Biochemist: The target is a thiol-disulfide oxidoreductase from Alphaproteobacteria, possibly a single domain of it: MKLPAALGDLPRPLYFFDGYCVLCSGFVAFCLARDPEGRLKFASAQSALGRRVLRELGLPDGTFDRTILLLDGDEVYLRSAAVLRSLRHLRGPVRWLRPLILVPAFLRDPLYALIARNRYRWFGRRPSCFVPTPQTRDRFIDL

The starting design is a 73-residue minibinder: AEININPFDPEEFNKYQTEKSLKVAKEAAEEGDGISLFFASPMALFFGLQAGRIEEVYEAVKEIYEEYRKRRA

Folding the sequences together gives this model.
Amino acid sequence: MKLPAALGDLPRPLYFFDGYCVLCSGFVAFCLARDPEGRLKFASAQSALGRRVLRELGLPDGTFDRTILLLDGDEVYLRSAAVLRSLRHLRGPVRWLRPLILVPAFLRDPLYALIARNRYRWFGRRPSCFVPTPQTRDRFIDL
Amino acid sequence: AEININPFDPEEFNKYQTEKSLKVAKEAAEEGDGISLFFASPMALFFGLQAGRIEEVYEAVKEIYEEYRKRRA
Repeated sequence: MKLPAALGDLPRPLYFFDGYCVLCSGFVAFCLARDPEGRLKFASAQSALGRRVLRELGLPDGTFDRTILLLDGDEVYLRSAAVLRSLRHLRGPVRWLRPLILVPAFLRDPLYALIARNRYRWFGRRPSCFVPTPQTRDRFIDL
Repeated sequence: AEININPFDPEEFNKYQTEKSLKVAKEAAEEGDGISLFFASPMALFFGLQAGRIEEVYEAVKEIYEEYRKRRA
């Protein structure tokens, strides 16, 4: 999916996450620990920026209930592709998961959808939206 | 009963996820939800290993699976 010109002003790679999902905030913390160069920036799916991005992509308002989203270069990634593409910016053994992109999306995305449907049950829901620490705040957009 | 877990504290996160995963596995076994049980069990073992509780968690998962199998028999 190509990035519209209207979103070209955004920092990239930019990862949109569910701030109420314990899994999603845990993944953000995982990424922050393994990205010392600060390549990845993060935005809450619940933010005004998240709504702007969905509008510019022509996606329904409920899209973030079912998928995360990554802006990387001139491309937009959803579901399992967004997760696997994000890993390319990280350091350490997690890089061993990169070959999973070779698995066809028709196999990866049903697994992603299953996890996404159960994310609150399996991992828990935060009572309030995730708030970054002062040390990591500059990695987060529109907070 | 929900709490704001600090994902930047691995010890706190691993402890939380160990307990959550065991609870999910137990509930799934009681409900006959084999899919949730299949995913929650290795999650419990993984986070239990990271929390230094692998033997305790393994025994708990084993008991949950025995209960699940009995309900299906």

Where does it sit?

Structural biologist: Every structure and binding outcome here comes from prediction, and none from measurement. The site includes the target's helical residues V22, S25, G26, A29, L111, L114 and Y120 to F123, and its loop residues G124, R126, P127, S128 and F130. The binder meets it with an N-terminal loop, helices 1 and 2, and the loop between them.

Biochemist: Each variant is compared with its parent, the best design so far. What does K15R do in binder helix 1?

Structural biologist: Predicted binding is about unchanged. Neither lysine nor arginine makes a lasting target contact, and both are positive, which probably explains why the swap is tolerated. The parent stays.

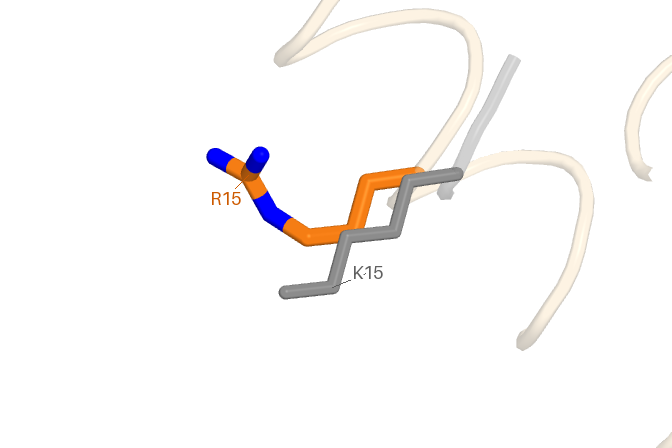
K15R, with the old side chain gray and the new one orange; target residues, blue in the close-ups, are too distant to appear here. Only one of the repeated predictions is pictured each time, with dashes for its possible hydrogen bonds; only those that persist from model to model count as bonds in the text.

Biochemist: What about K20N in helix 1, with I35T and P42S in helix 2?

Structural biologist: That variant underperforms in silico and is dropped. In the parent, K20 lies against target W122 and F123, and I35 against target L114, while P42 has no stable contact. The variant has no reliable pose, but shorter, polar side chains at 20 and 35 plausibly give up hydrophobic packing.

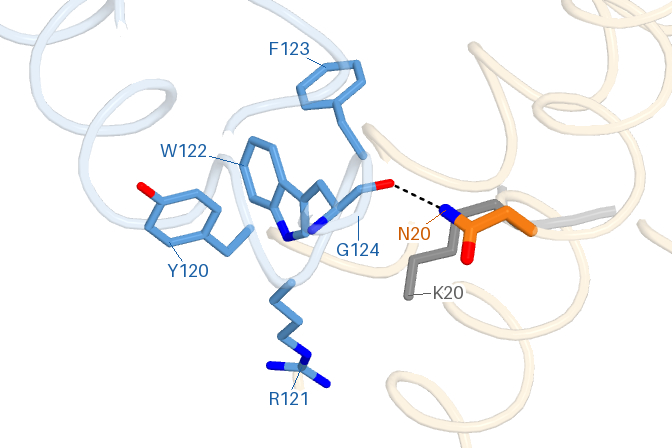
K20N beside target R121, W122 and F123.

Biochemist: And V24F alone, in helix 1?

Structural biologist: It is predicted to be severely damaging, so valine stays. V24 rests on target W122, and with phenylalanine the binder cannot be placed with confidence. I infer that the ring is too large for that space.

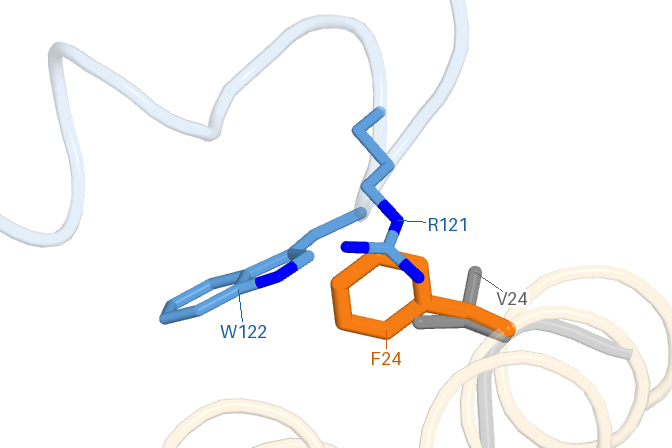
V24F laid onto the parent's pose, with target R121 and W122.

Biochemist: How do E2Q in the N-terminal loop and S36V and F39R in helix 2 fare?

Structural biologist: Predicted binding is much weaker, and none is kept. E2 only grazes the target, but S36 hydrogen-bonds to target W122, and F39 sits against target L111, L114 and W122. Valine lacks the hydroxyl, and arginine brings charge to a greasy patch. Either could explain why no convincing pose emerges.

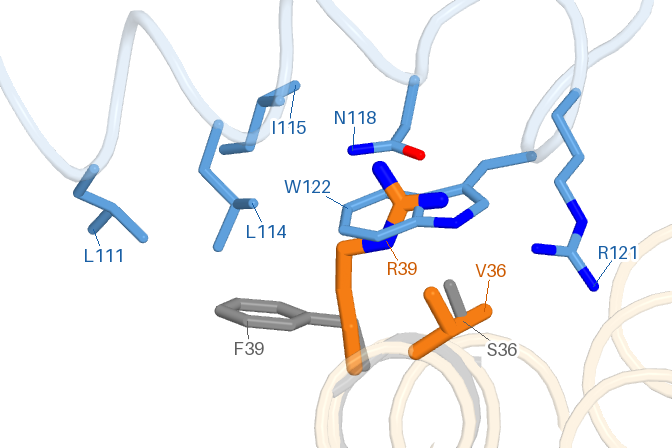
F39R and S36V laid onto the parent's pose, near target L111, L114 and W122.

Biochemist: What happens with A28E, in helix 1?

Structural biologist: It is expected to be a far weaker binder and is discarded. A28 just brushes target R121, so a salt bridge might seem within reach, yet the pose becomes uncertain. Glutamate may not fit, or may be repelled by binder E31 and D33, which already pair with that arginine.

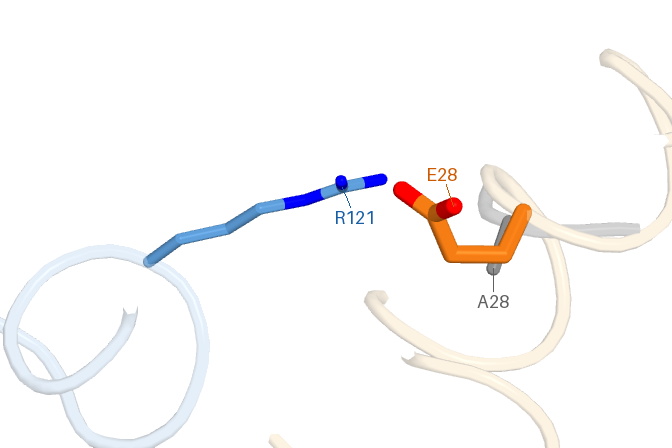
A28E laid onto the parent's pose, next to target R121.

Biochemist: And F13W, also in helix 1?

Structural biologist: It outperforms the parent in silico and replaces it. F13 touches target V22, whereas tryptophan also reaches target G26. Glycine has no side chain, so it probably leaves room for the broader ring to lie against the helix. The gain comes despite binder Q17 losing its hydrogen bond to the backbone of target F123.

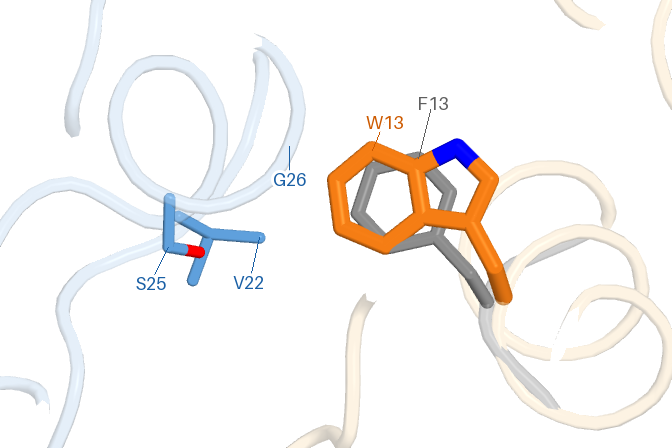
F13W with target V22, S25 and G26.

Biochemist: On that parent, what do P7K and F8L in the N-terminal loop do with F39Y?

Structural biologist: Together they are predicted to be very damaging, and the parent stands. P7 nestles against target S25, A29 and F130, and F8 against target A29, L32, F130 and T133. Lysine removes the proline's rigidity, leucine offers less surface, and tyrosine adds a hydroxyl near the target's leucines. With no trustworthy pose, I cannot apportion the loss.

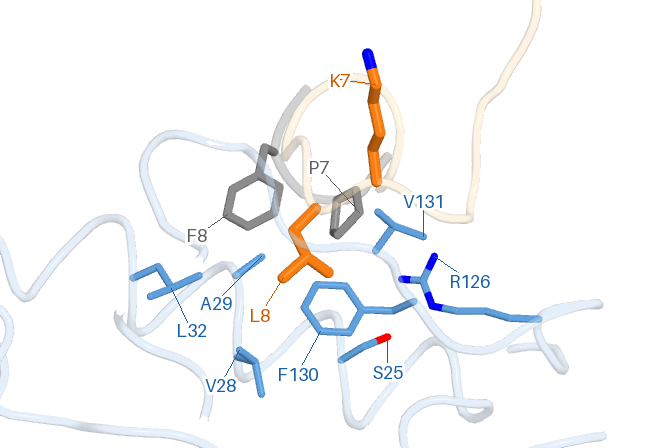
F8L and P7K near target S25, A29, L32 and F130.

Biochemist: What of N4V in that loop, with W13Y and Y16W in helix 1?

Structural biologist: The variant underperforms badly in silico and is set aside. In the parent, N4 leans on target P127, W13 covers target V22 and G26, and Y16 touches V22 while hydrogen-bonding to the backbone of target F123. The new pose is unresolved, but exchanging the rings may spoil both their fit and that bond.

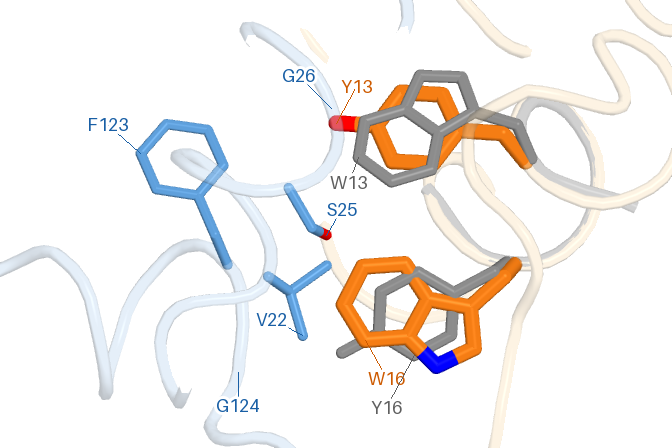
W13Y and Y16W laid onto the parent's pose, with target V22, G26 and F123.

Biochemist: What does I35L do by itself?

Structural biologist: Predicted binding is weaker, so this parent keeps isoleucine. Both isomers rest on target L114, and the contacts do not explain the difference.

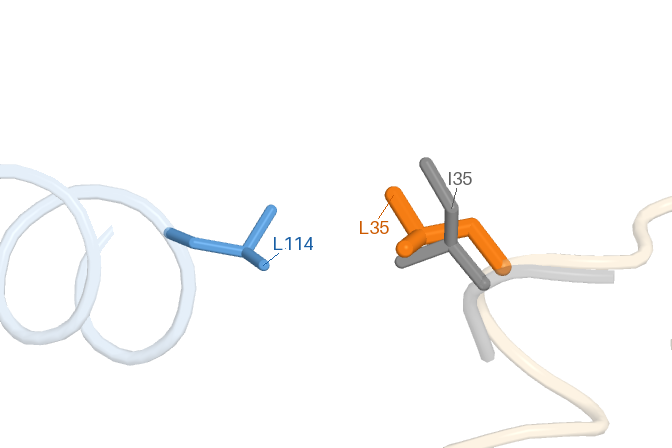
I35L beside target L114.

Biochemist: And Y16R and E27Q in helix 1, combined with F39Q?

Structural biologist: That should be a much weaker binder, by the predictions, and it goes no further. It removes the Y16 ring from target V22 and the F39 ring from the target's hydrophobic patch, and neutralizes E27 at the edge of target R121. No dependable pose remains; losing aromatic packing is a plausible cause.

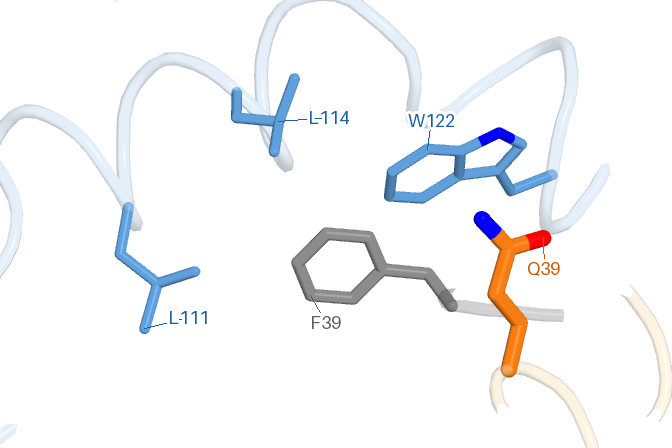
F39Q with target L111, L114 and W122.

Biochemist: How about I5Y and P7E in the N-terminal loop, plus K20R?

Structural biologist: The set is predicted to be strongly damaging and is not retained. I5 hydrogen-bonds to target R126 through its backbone, which tyrosine could also do, but replacing P7 may loosen that loop. K20 bonds to the backbone of target R121 and lies on W122 and F123, where arginine may fit differently. These are guesses, as the variant's placement is uncertain.

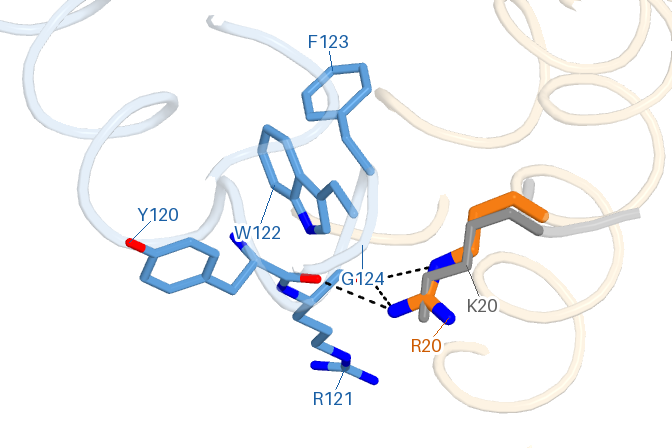
K20R near target R121, W122 and F123.

Biochemist: What about F8S, K20H and I35L together?

Structural biologist: Predicted binding is stronger, and all three enter the new parent. H20 keeps the hydrogen bond to the backbone of target R121, adds one to that of G124, and packs against F123, though no longer W122. Its compact ring offers both polar atoms and a flat face, which may suit this spot. S8 gives up the phenylalanine's packing and merely skims target A29, while L35 stays on target L114.

Elsewhere, binder A1 gains a backbone-to-backbone hydrogen bond with target R125, and binder F39 shifts from target L111 and L114 toward F123. I35L underperforms alone, so the other mutations may offset it or alter its setting, but none can be credited individually.

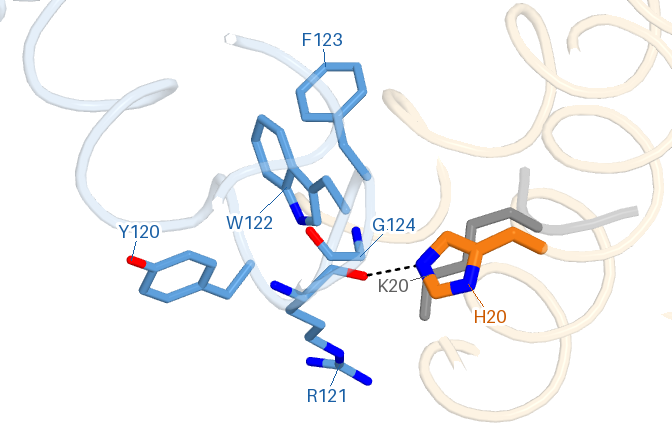
K20H with target R121, F123 and G124.

Biochemist: From there, what do E2A and the helix 2 mutations L35I, M43Q and F47H do?

Structural biologist: They underperform in silico, leaving the parent in place. Isoleucine at 35 meets target W122 instead of L114, and Q43 still touches target F123 but is more polar than methionine. Position 2 stays marginal, 47 stays out of steady contact, and binder A1 loses its bond to target R125. Any of these shifts might contribute.

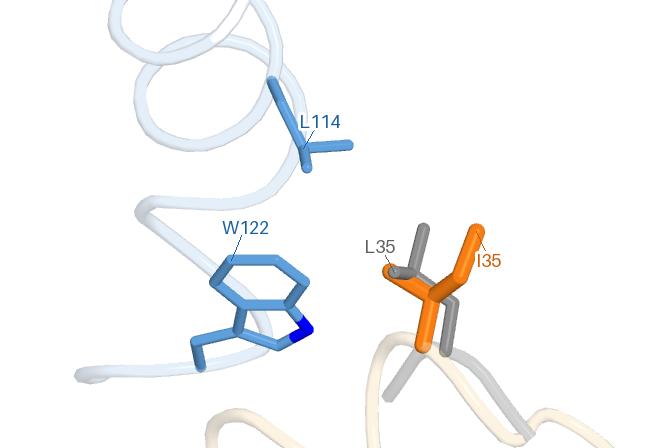
L35I with target L114 and W122.

Biochemist: And E2P with F38S, A40S and S41A in helix 2?

Structural biologist: This combination is predicted to be advantageous and becomes the parent. The mutated residues hardly engage the target: P2 grazes P127, S40 grazes W122, and 38 and 41 make no lasting contact. Meanwhile binder E27 gains a salt bridge to target R121, binder V24 moves from target W122 to R121, and binder F39 leaves target F123 and regains L114. That suggests an indirect effect on how the helices sit, with no single mutation isolated.

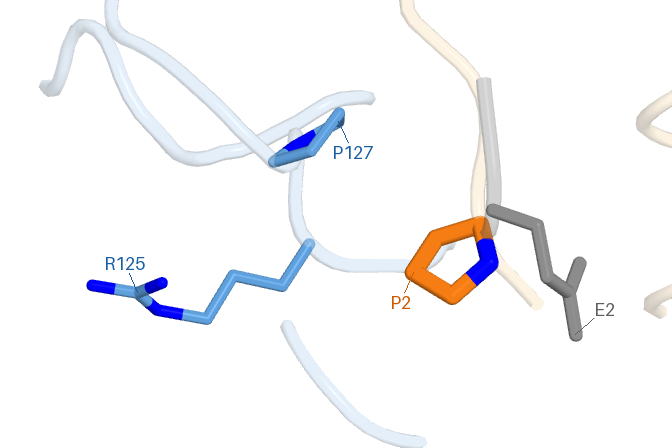
E2P near target R125 and P127.

Biochemist: What about V24I and S36Q, with D33F in the loop between the helices?

Structural biologist: Predicted binding is far weaker, so all are rejected. Phenylalanine cannot make D33's salt bridge to target R121. The other mutations add bulk where V24 meets R121 and where S36 packs against and hydrogen-bonds to target W122. Crowding is plausible, though there is no firm pose to show it.

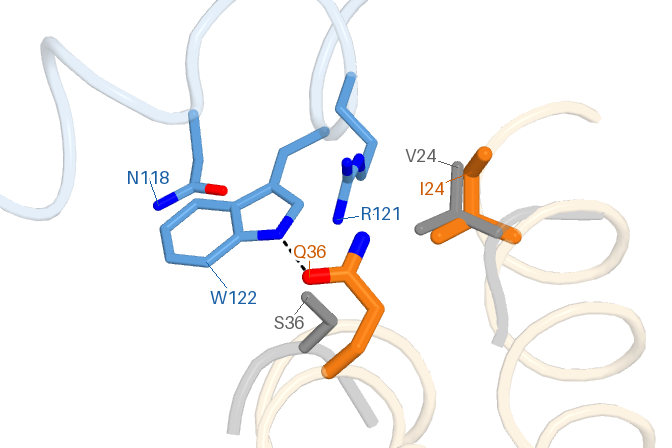
S36Q and V24I laid out with target R121 and W122.

Biochemist: And I3Y in the N-terminal loop, with E27D, E31S and F39Y?

Structural biologist: That is expected to be a much weaker binder, and the parent holds. The shorter D27 and the neutral S31 both lose their salt bridges to target R121, although binder S36 picks up a hydrogen bond to it. Y39 keeps target W122 but trades L114 for F123, which binder M43 no longer touches. Binder V24 slips from target R121 back to W122, and position 3 remains peripheral. The lost charge pairing is a likely contributor.

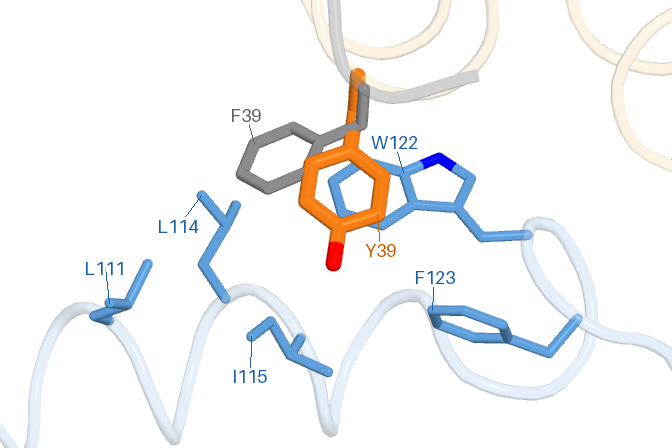
F39Y with target L114, W122 and F123.

Biochemist: Which design is best overall?

Structural biologist: The one carrying E2P, F8S, F13W, K20H, I35L, F38S, A40S and S41A. It has a confidently modelled interface and far outperforms the start in silico: APININPSDPEEWNKYQTEHSLKVAKEAAEEGDGLSLSFSAPMALFFGLQAGRIEEVYEAVKEIYEEYRKRRA

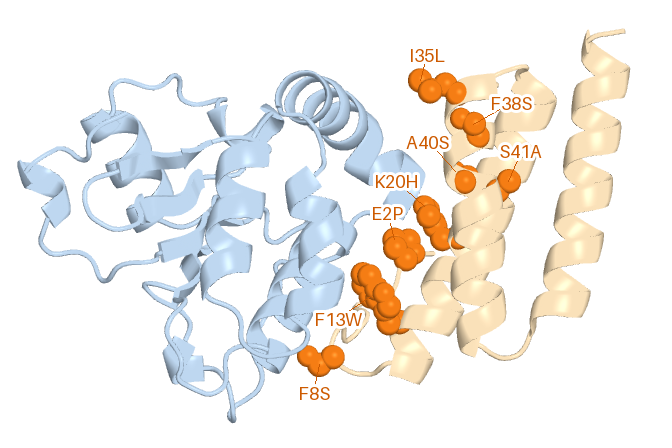
The final complex, with the target pale blue, the binder pale orange and side chains that differ from the start as orange spheres.

Biochemist: So what does this target want from a binder?

Structural biologist: The predictions favor acidic side chains around target R121, from binder E27, E31 and D33, and hydrophobic cover for target L114, W122 and F123, from binder L35, F39 and M43. Small residues suit binder 24 and 36, with S36 hydrogen-bonding to W122. A broad tryptophan at 13 suits target V22 and G26, while Y16 and H20 combine ring packing with hydrogen bonds to the target backbone. In the binder's N-terminal loop, N4 and I5 bond to target S128 and R126, and P7 packs against target S25, A29 and F130; an aromatic at 8 is dispensable in the final setting.

The predictions argue against a large ring at 24 or a glutamate at 28, each tested alone. From combined mutations, and so less certainly, they also disfavor replacing P7, Y16 or F39, enlarging S36, or stripping away the acids that pair with target R121.